User: The target is a winged helix-turn-helix transcriptional regulator from Actinomycetota: MLETSGIARGMYELGALVVDLDSYSARLDGHDLEISGSQLELLAVLIANKHRVMDRDELAKMLGLQHARTVDVLLSSLRHRIGREFVRNVRSRGWIIDATAFAS

The starting nanobody, numbered sequentially rather than by an antibody scheme: QVQLQESGGGLVQAGGSLRLSCAASGSILRILLMGWYRQAPGKEREFVATIDRRGNTYYADSVKGRFTISRDNAKNTVYLQMNSLKPEDTAVYYCAVLARAPDDPDTLDLYWGQGTQVTVSS

In silico complex, binder last:
Amino acid sequence: MLETSGIARGMYELGALVVDLDSYSARLDGHDLEISGSQLELLAVLIANKHRVMDRDELAKMLGLQHARTVDVLLSSLRHRIGREFVRNVRSRGWIIDATAFAS
Amino acid sequence: QVQLQESGGGLVQAGGSLRLSCAASGSILRILLMGWYRQAPGKEREFVATIDRRGNTYYADSVKGRFTISRDNAKNTVYLQMNSLKPEDTAVYYCAVLARAPDDPDTLDLYWGQGTQVTVSS
């Protein structure tokens, strides 16, 4: 169902964070994050759009998801896994990855 | 709480240049991103350029190589140098600031300026 996303394959990097959509893996400071394929794709979309705020509907569209509520679940689980400081809520607007959280 | 004051817009011939400025003031000083968006009549507001607090810059494809964003951290001011202007650059340009919310350290607030008109005649 969700294989029609607009997410290019390859490697996405943000500081110490590396997401590889060819091998479906992610590492932070060299440590494997062990997150799901959907969480990997979400992270890649956020990295590719680190310059701007992404709303739920736009995220759902880019991930090939039918329901924006699925994005909420993915965001909640991703933030639980890697920390809330890495992916920030923008009040009444959406979500942005915080590049400064990955510096070092 | 954060006030944004844009300046530098105006009327210019195609091929010309303008420099936009936006000064941020107020009670919030934890700015993550400063940037510029634009809105042409009847269209959605679109991204132009941002600069983060480390100085990394990002540009829309339509302006790469022609526009340069910069910031003066001491003055909390962001600039947009616009060169080789085209009629399609005509729009109201809005300063945007993304800063930490005072009531929740995990939440960000997005602030907008009032906008400055840029008109590029052919």

Reply: All structures and binding changes here are computed, reflecting how a prediction model judges each variant's interface, and none is measured.

User: In the first trial, is L32V+L98Q+D109T predicted to bind more strongly or more weakly than the starting design, our reference?

Reply: Much more weakly, with no reliable docking predicted. In the reference's CDR3, Leu98 rests against target Val53, Val90 and Ile96, and Asp109 forms a salt bridge with target Arg91; CDR1's Leu32 only grazes target Asp98. Polar glutamine probably suits that hydrophobic patch poorly, and threonine lacks the charge, but their effects cannot be separated.

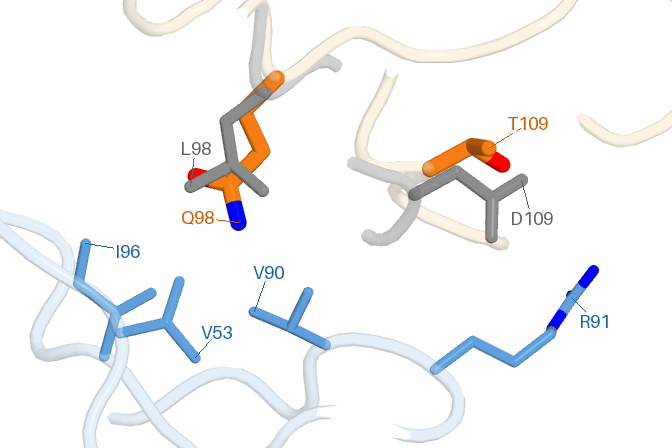
L98Q and D109T, laid onto the reference pose near target Val53, Val90, Arg91 and Ile96, with old side chains gray, new ones orange and target residues blue. Each close-up shows one of several predicted models, with close polar atoms joined by dashes; the text follows the consensus of the predictions, so the two can differ.

User: Does R53S+R100I+L110T make the binder less effective in the prediction?

Reply: No, more effective, and it becomes the reference. In CDR3, Ile100 removes a positive charge beside target Arg88, while Thr110 keeps leucine's contact with target Arg93 and adds a hydrogen bond. Less repulsion and better polar pairing plausibly outweigh the hydrogen bond to target Thr100 lost when CDR2's Arg53 becomes serine.

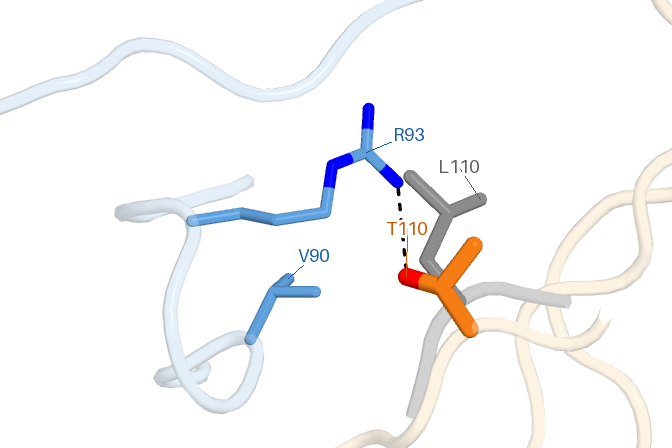
L110T beside target Val90 and Arg93.

User: Is R30Y+D103R expected to bind worse?

Reply: No, about equally, so the reference stays. In CDR1, Tyr30 replaces an arginine uncomfortably close to target Arg88, lies against that residue and hydrogen-bonds to target Asp98 and Thr100. In CDR3, however, Arg103 turns a salt bridge with target Arg91 into a meeting of like charges. Gain and loss may cancel.

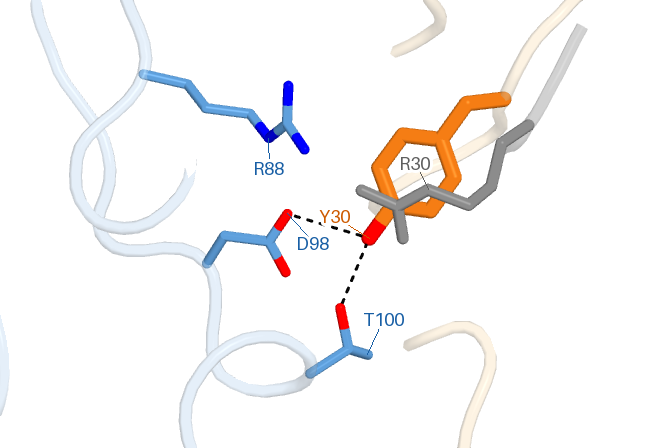
R30Y among target Arg88, Asp98 and Thr100.

User: Is R30S+D106E+D109Y+T110L a stronger or weaker predicted binder than the reference?

Reply: Far weaker, with no dependable pose. Besides removing the binder's Arg30, it alters three CDR3 residues paired with target arginines: Asp106 with Arg84, Asp109 with Arg91 and Thr110 with Arg93. Glutamate keeps its charge, but tyrosine cannot make the salt bridge, nor leucine the side-chain hydrogen bond.

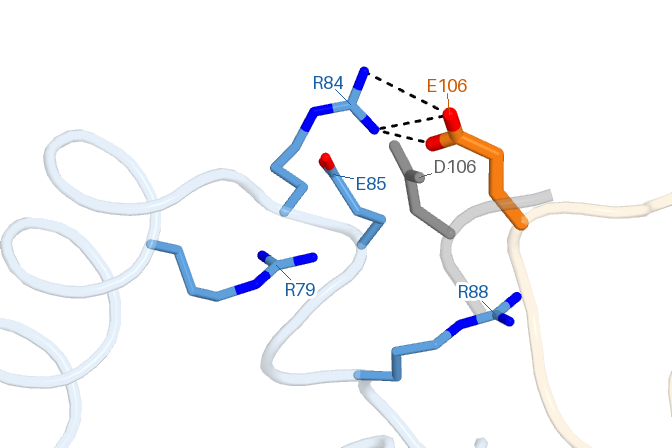
D106E near target Arg79, Arg84, Glu85 and Arg88.

User: Does D106E+D109Y+T110L, leaving the binder's Arg30 alone, reduce predicted binding?

Reply: Yes, greatly, and again no convincing complex emerges. These three CDR3 mutations suffice without R30S, probably by disrupting the arginine pairings, though which matters most is unresolved. Neither variant is kept.

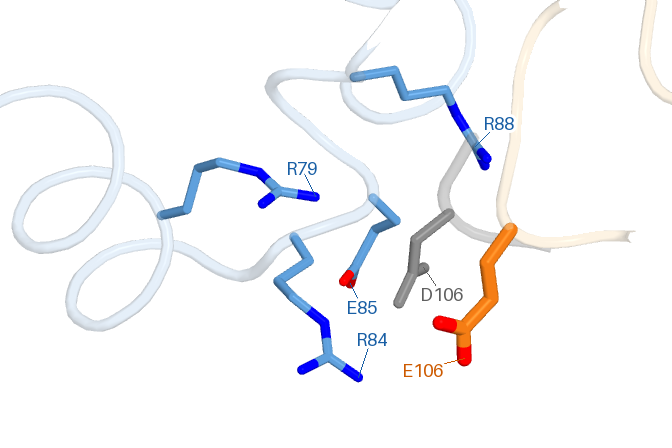
D106E with target Arg79, Arg84, Glu85 and Arg88.

User: Is S53D+D106H+T107Q+T110N going to bind worse, according to the model?

Reply: Yes, worse. The binder's His106 offers target Arg84 a hydrogen bond in place of a salt bridge, and Asn110 touches target Arg93 without threonine's hydrogen bond. Those weaker pairings may explain it, since little changes at the other two sites: Asp53 still skims target Thr100, and Gln107 still leans on target Arg91.

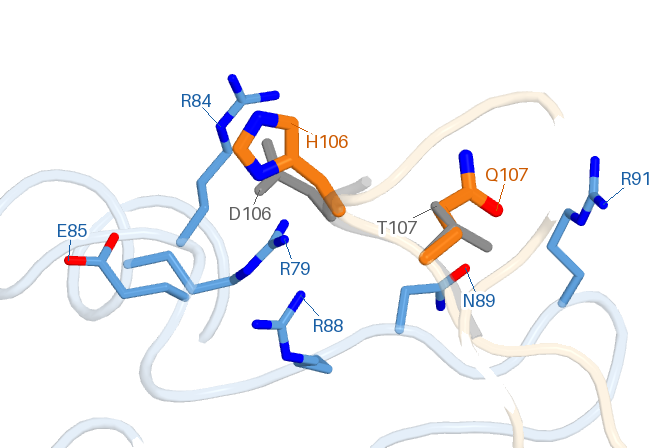
D106H and T107Q near target Arg79, Arg84, Glu85, Arg88, Asn89 and Arg91.

User: Is N56S modelled as stronger or weaker than the reference?

Reply: Stronger, and it is carried forward. CDR2's Asn56 has no consistent contact, whereas serine hydrogen-bonds to target Lys50. The short side chain apparently places its hydroxyl well for the lysine's amino group. This mutation earns the credit alone, even though the binder's Leu98 loses touch with target Ile96.

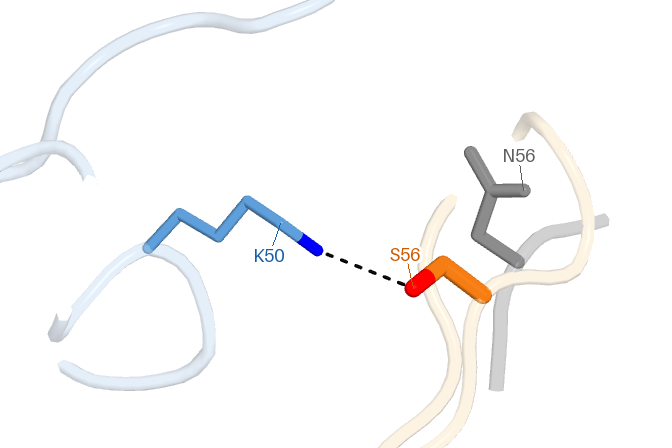
N56S beside target Lys50.

User: Does D106G+T110I leave the binder less effective, as computed?

Reply: Yes, much less. The binder's Gly106 gives up the salt bridge to target Arg84 and makes backbone hydrogen bonds with target Arg79 and Asn89, while its Asp104 takes over Arg84. Ile110 contacts target Val90 and Arg93 but loses the hydrogen bond. That loss, or a loop rearranged around flexible glycine, could be responsible.

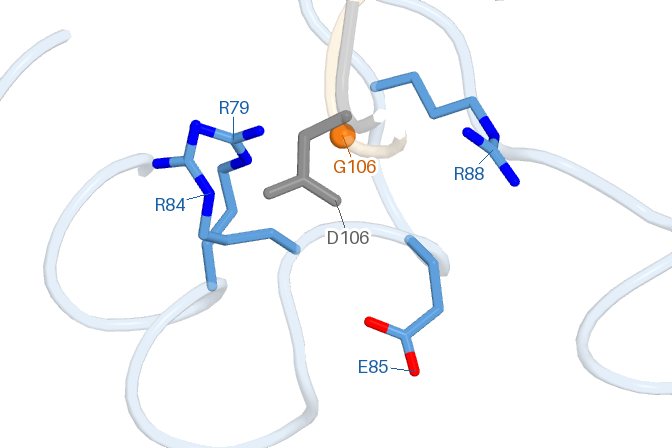
D106G near target Arg79, Arg84, Glu85 and Arg88.

User: Is R54Y+D106V predicted to bind worse?

Reply: No, better, making it the new reference. CDR2's Arg54 only brushes target Ala99 and Ala103, whereas tyrosine settles against Thr100 and Ala103 on that target helix. The binder's Val106 stays against target Arg84 without a salt bridge, so that charge pair is dispensable here. Added nonpolar contact may help, though neither mutation is isolated.

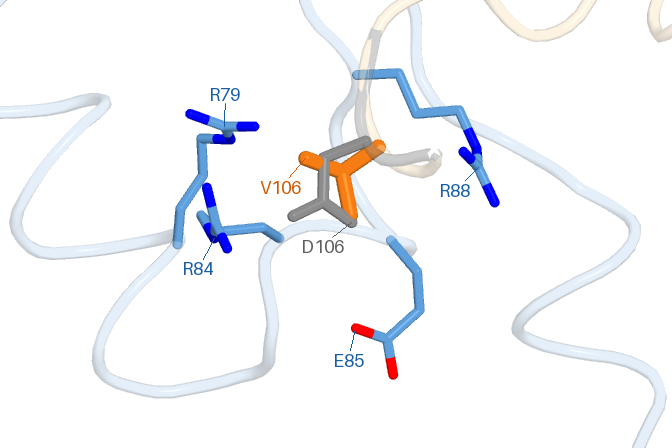
D106V near target Arg79, Arg84, Glu85 and Arg88.

User: Does P105L come out as a stronger or weaker predicted binder?

Reply: Much weaker, so it is not kept. This CDR3 position retains its backbone hydrogen bond to target Arg88, and the binder's Val106 adds another. Proline restricts backbone motion, which might matter in this particular design, but the contacts do not explain the drop.

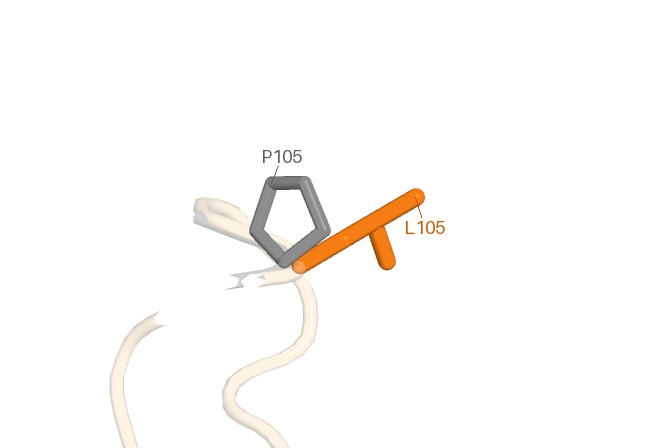
P105L, with no target residue close enough to be drawn.

User: Does T50S+S56T+Y58F+T107I make the modelled binding less effective?

Reply: Yes, less effective. In CDR2, Ser50 gains a hydrogen bond to the backbone of target His51, and Phe58 adds target Lys50 to tyrosine's His51 contact. CDR3's Ile107 stays against target Arg91. The binder's Thr56, however, loses serine's hydrogen bond to Lys50, a likely cause given the earlier gain from N56S.

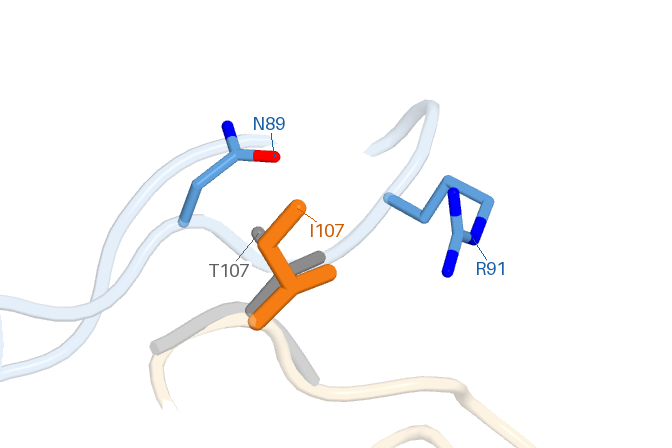
T107I beside target Asn89 and Arg91.

User: Is L32A+L98F+L108D+D109N expected to bind worse?

Reply: Yes, far worse, and the model cannot place it with confidence. In the reference, CDR3's Leu108 lies against target Arg88 and Val90 while its backbone pairs with target Asn89 and Arg91. Aspartate puts a charge into that snug site, and the binder's Phe98 may crowd target Val53 and Val90. Its Ala32 also offers target Asp98 less surface, and Asn109 lacks the charge for Arg91. Any could contribute.

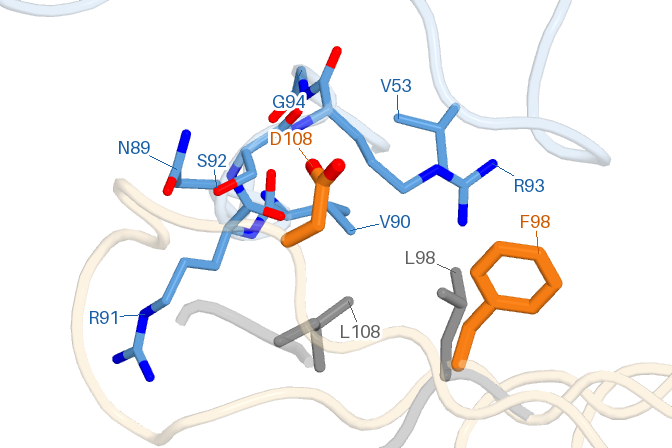
L108D and L98F, laid onto the reference pose near target Val53, Asn89, Val90, Arg91 and Arg93.

User: Is L32V+P105L+D109E stronger or weaker in the prediction?

Reply: Neither, about on par with the reference, which stays. The binder's Val32 still touches target Asp98, Leu105 keeps the backbone bond to target Arg88, and Glu109 preserves the salt bridge to target Arg91. The companion mutations evidently offset the penalty of P105L, perhaps helped by the binder's Ile100 now resting on Arg88.

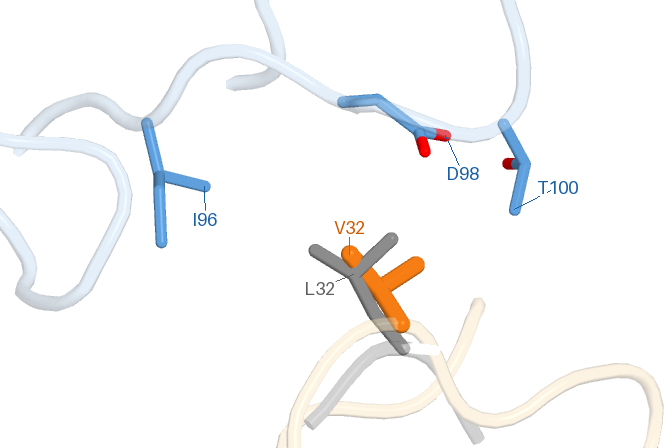
L32V near target Ile96, Asp98 and Thr100.

User: Does L98P+P105R render the binder less effective, by the model's estimate?

Reply: Yes, much less. The binder's Pro98 hardly reaches target Val53 and Val90, which leucine covers, and its Tyr54 comes away from the target helix despite new contacts from Leu33. Arg105 keeps the backbone bond to target Arg88 but adds positive charge near an arginine-rich surface. Poorer hydrophobic coverage is a plausible cause, though changing Pro105 alone can also be costly.

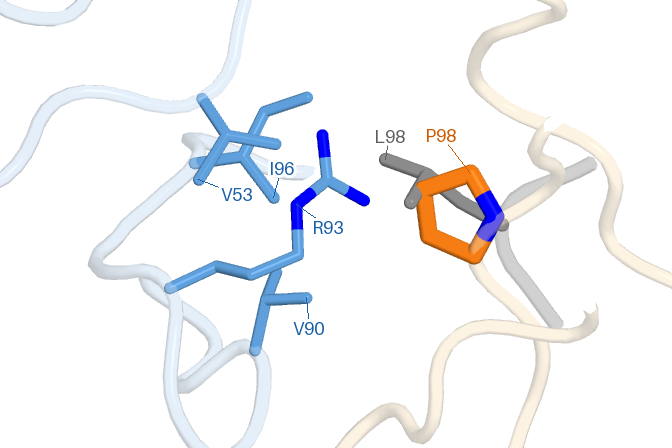
L98P near target Val53, Val90, Arg93 and Ile96.

User: Is L32E+Y58I+D103G+D109S predicted to bind worse?

Reply: Yes, far worse, with no trustworthy binding pose. The binder loses both aspartates that pair with target Arg91, along with the aromatic ring against target His51. Its Glu32 would also bring a negative charge beside target Asp98. Lost attraction and added repulsion probably compound each other.

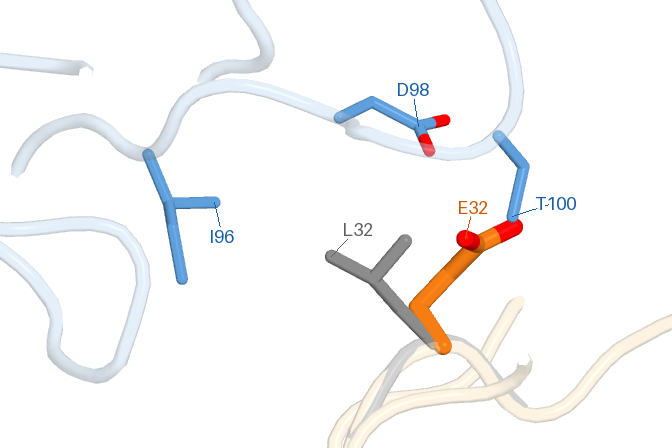
L32E, laid onto the reference pose near target Ile96, Asp98 and Thr100.

User: Is L32V alone a stronger or weaker predicted binder?

Reply: Neither, roughly level, and the reference is unchanged. Valine keeps leucine's contact with target Asp98, and the binder's Val106 picks up target Glu85. Either hydrophobic side chain appears adequate at this CDR1 position.

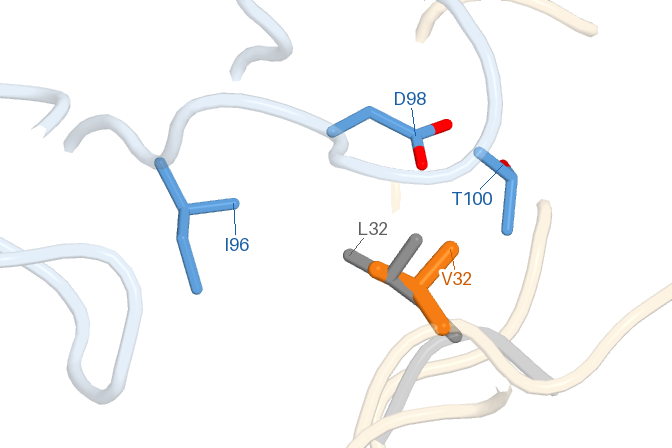
L32V with target Ile96, Asp98 and Thr100.

User: Does L29Y+L32V+Y54V+P105L make the binder less effective in the model?

Reply: No, more effective, and it becomes the reference. The binder's smaller Val54 sits against target Ala99 instead of Thr100 and Ala103. That may make room at target Thr100, which now contacts the binder's Arg30 and hydrogen-bonds to its Ser53. The binder's Leu98 also regains target Ile96. Its Val32 and Leu105 keep their predecessors' contacts, and Tyr29, like leucine, makes no lasting one. The credit belongs to the combination.

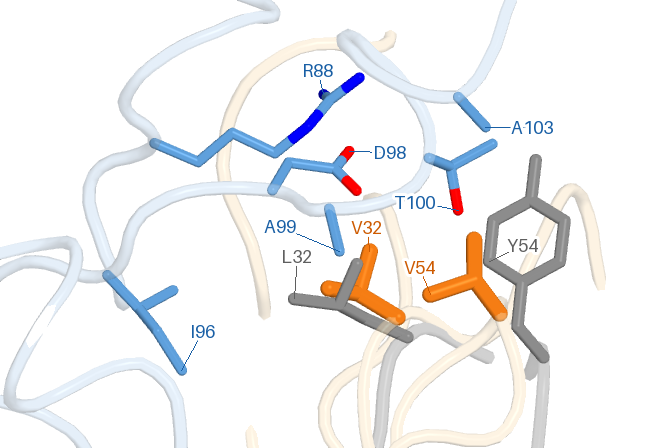
Y54V and L32V near target Arg88, Ile96, Asp98, Ala99, Thr100 and Ala103.

User: Is I100E+V106D+L108A+T110L expected to bind worse?

Reply: Yes, far worse, despite new salt bridges from the binder's Glu100 to target Arg88 and Asp106 to target Arg84. Glu100 also sits near the like-charged target Asp98. Ala108 keeps the backbone pairing but loses leucine's contact with target Arg88 and Val90, and Leu110 drops the hydrogen bond to target Arg93. The binder's Leu98 also leaves target Val53. Extra charge pairs seem a poor substitute for close fit.

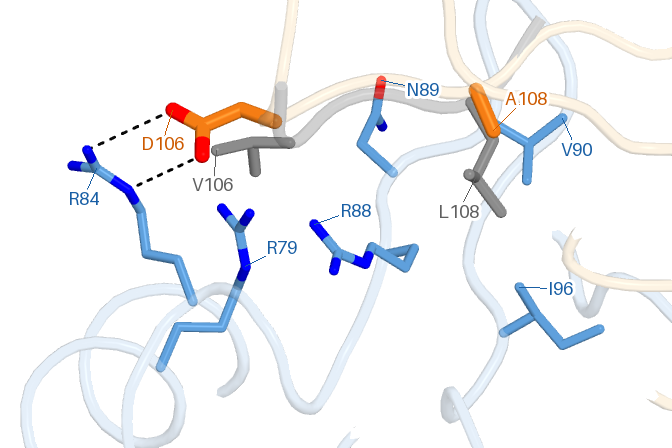
L108A and V106D near target Arg79, Arg84, Arg88, Asn89, Val90 and Ile96.

User: Is D52I+Y58T stronger or weaker than the reference, as predicted?

Reply: Much weaker. In CDR2, Ile52 touches target Lys50, His51 and Ala99 but sacrifices aspartate's salt bridge to Lys50. Thr58 adds a hydrogen bond to His51, and the binder's Ser56 switches from Lys50 to His51. The lysine thus loses both polar partners, a plausible cause, and the binder's Asp103 also loses its salt bridge to target Arg91.

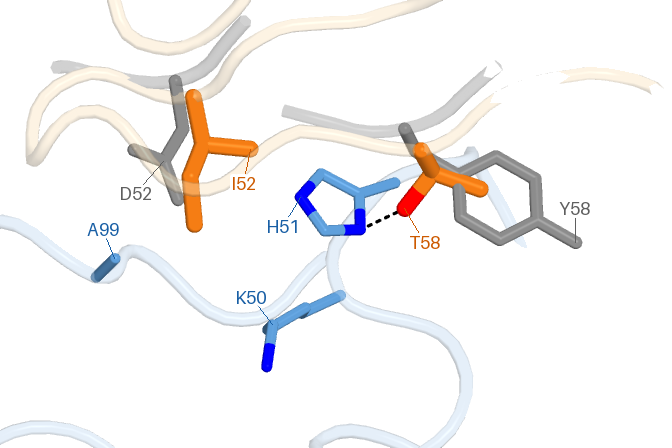
D52I and Y58T beside target Lys50, His51 and Ala99.

User: Which design is best overall?

Reply: The one carrying L29Y+L32V+R53S+R54V+N56S+R100I+P105L+D106V+L110T. It is predicted to bind far better than the start, with a confidently modelled interface.

Its sequence is: QVQLQESGGGLVQAGGSLRLSCAASGSIYRIVLMGWYRQAPGKEREFVATIDSVGSTYYADSVKGRFTISRDNAKNTVYLQMNSLKPEDTAVYYCAVLAIAPDDLVTLDTYWGQGTQVTVSS

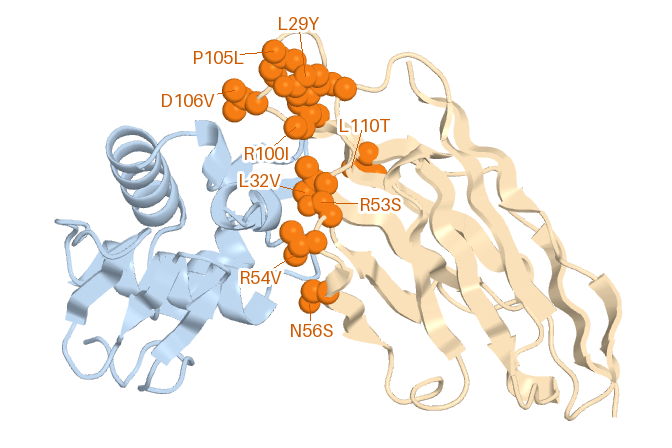
The whole final complex, target pale blue and binder pale orange, with side chains that differ from the start as orange spheres.

User: What does this target want from a binder?

Reply: The predictions favor a CDR3 that combines hydrophobic fit with well-placed polar partners. Binder Leu98 covers target Val53, Val90 and Ile96, while Leu108 rests on target Arg88 and Val90 and pairs its backbone with Asn89 and Arg91. Target Arg91 appears to want acidic partners, supplied by binder Asp103 and Asp109, with Glu109 tolerated in one combination. Target Arg93 suits binder Thr110, whose replacement always accompanies weaker predicted binding. Nonpolar Ile100 and Val106 on the binder serve well against target Arg88 and Arg84. These preferences come from grouped mutations, so each remains an inference.

In CDR2, the predictions favor Asp52 and Ser56 as partners for target Lys50, with Ser56 the only gain shown in isolation. An aromatic residue at binder position 58 suits target His51, and small Ser53 and Val54 fit against target Thr100 and Ala99. In CDR1, Arg30 pairs with target Asp98, beside leucine or valine at position 32.

The predictions argue against replacing the binder's Leu98 or Leu108, removing the charge at its position 109, stranding target Lys50, or trading close fit for more salt bridges. They also caution against judging a mutation outside its context: P105L alone sharply lowers predicted binding, yet it is part of the best design.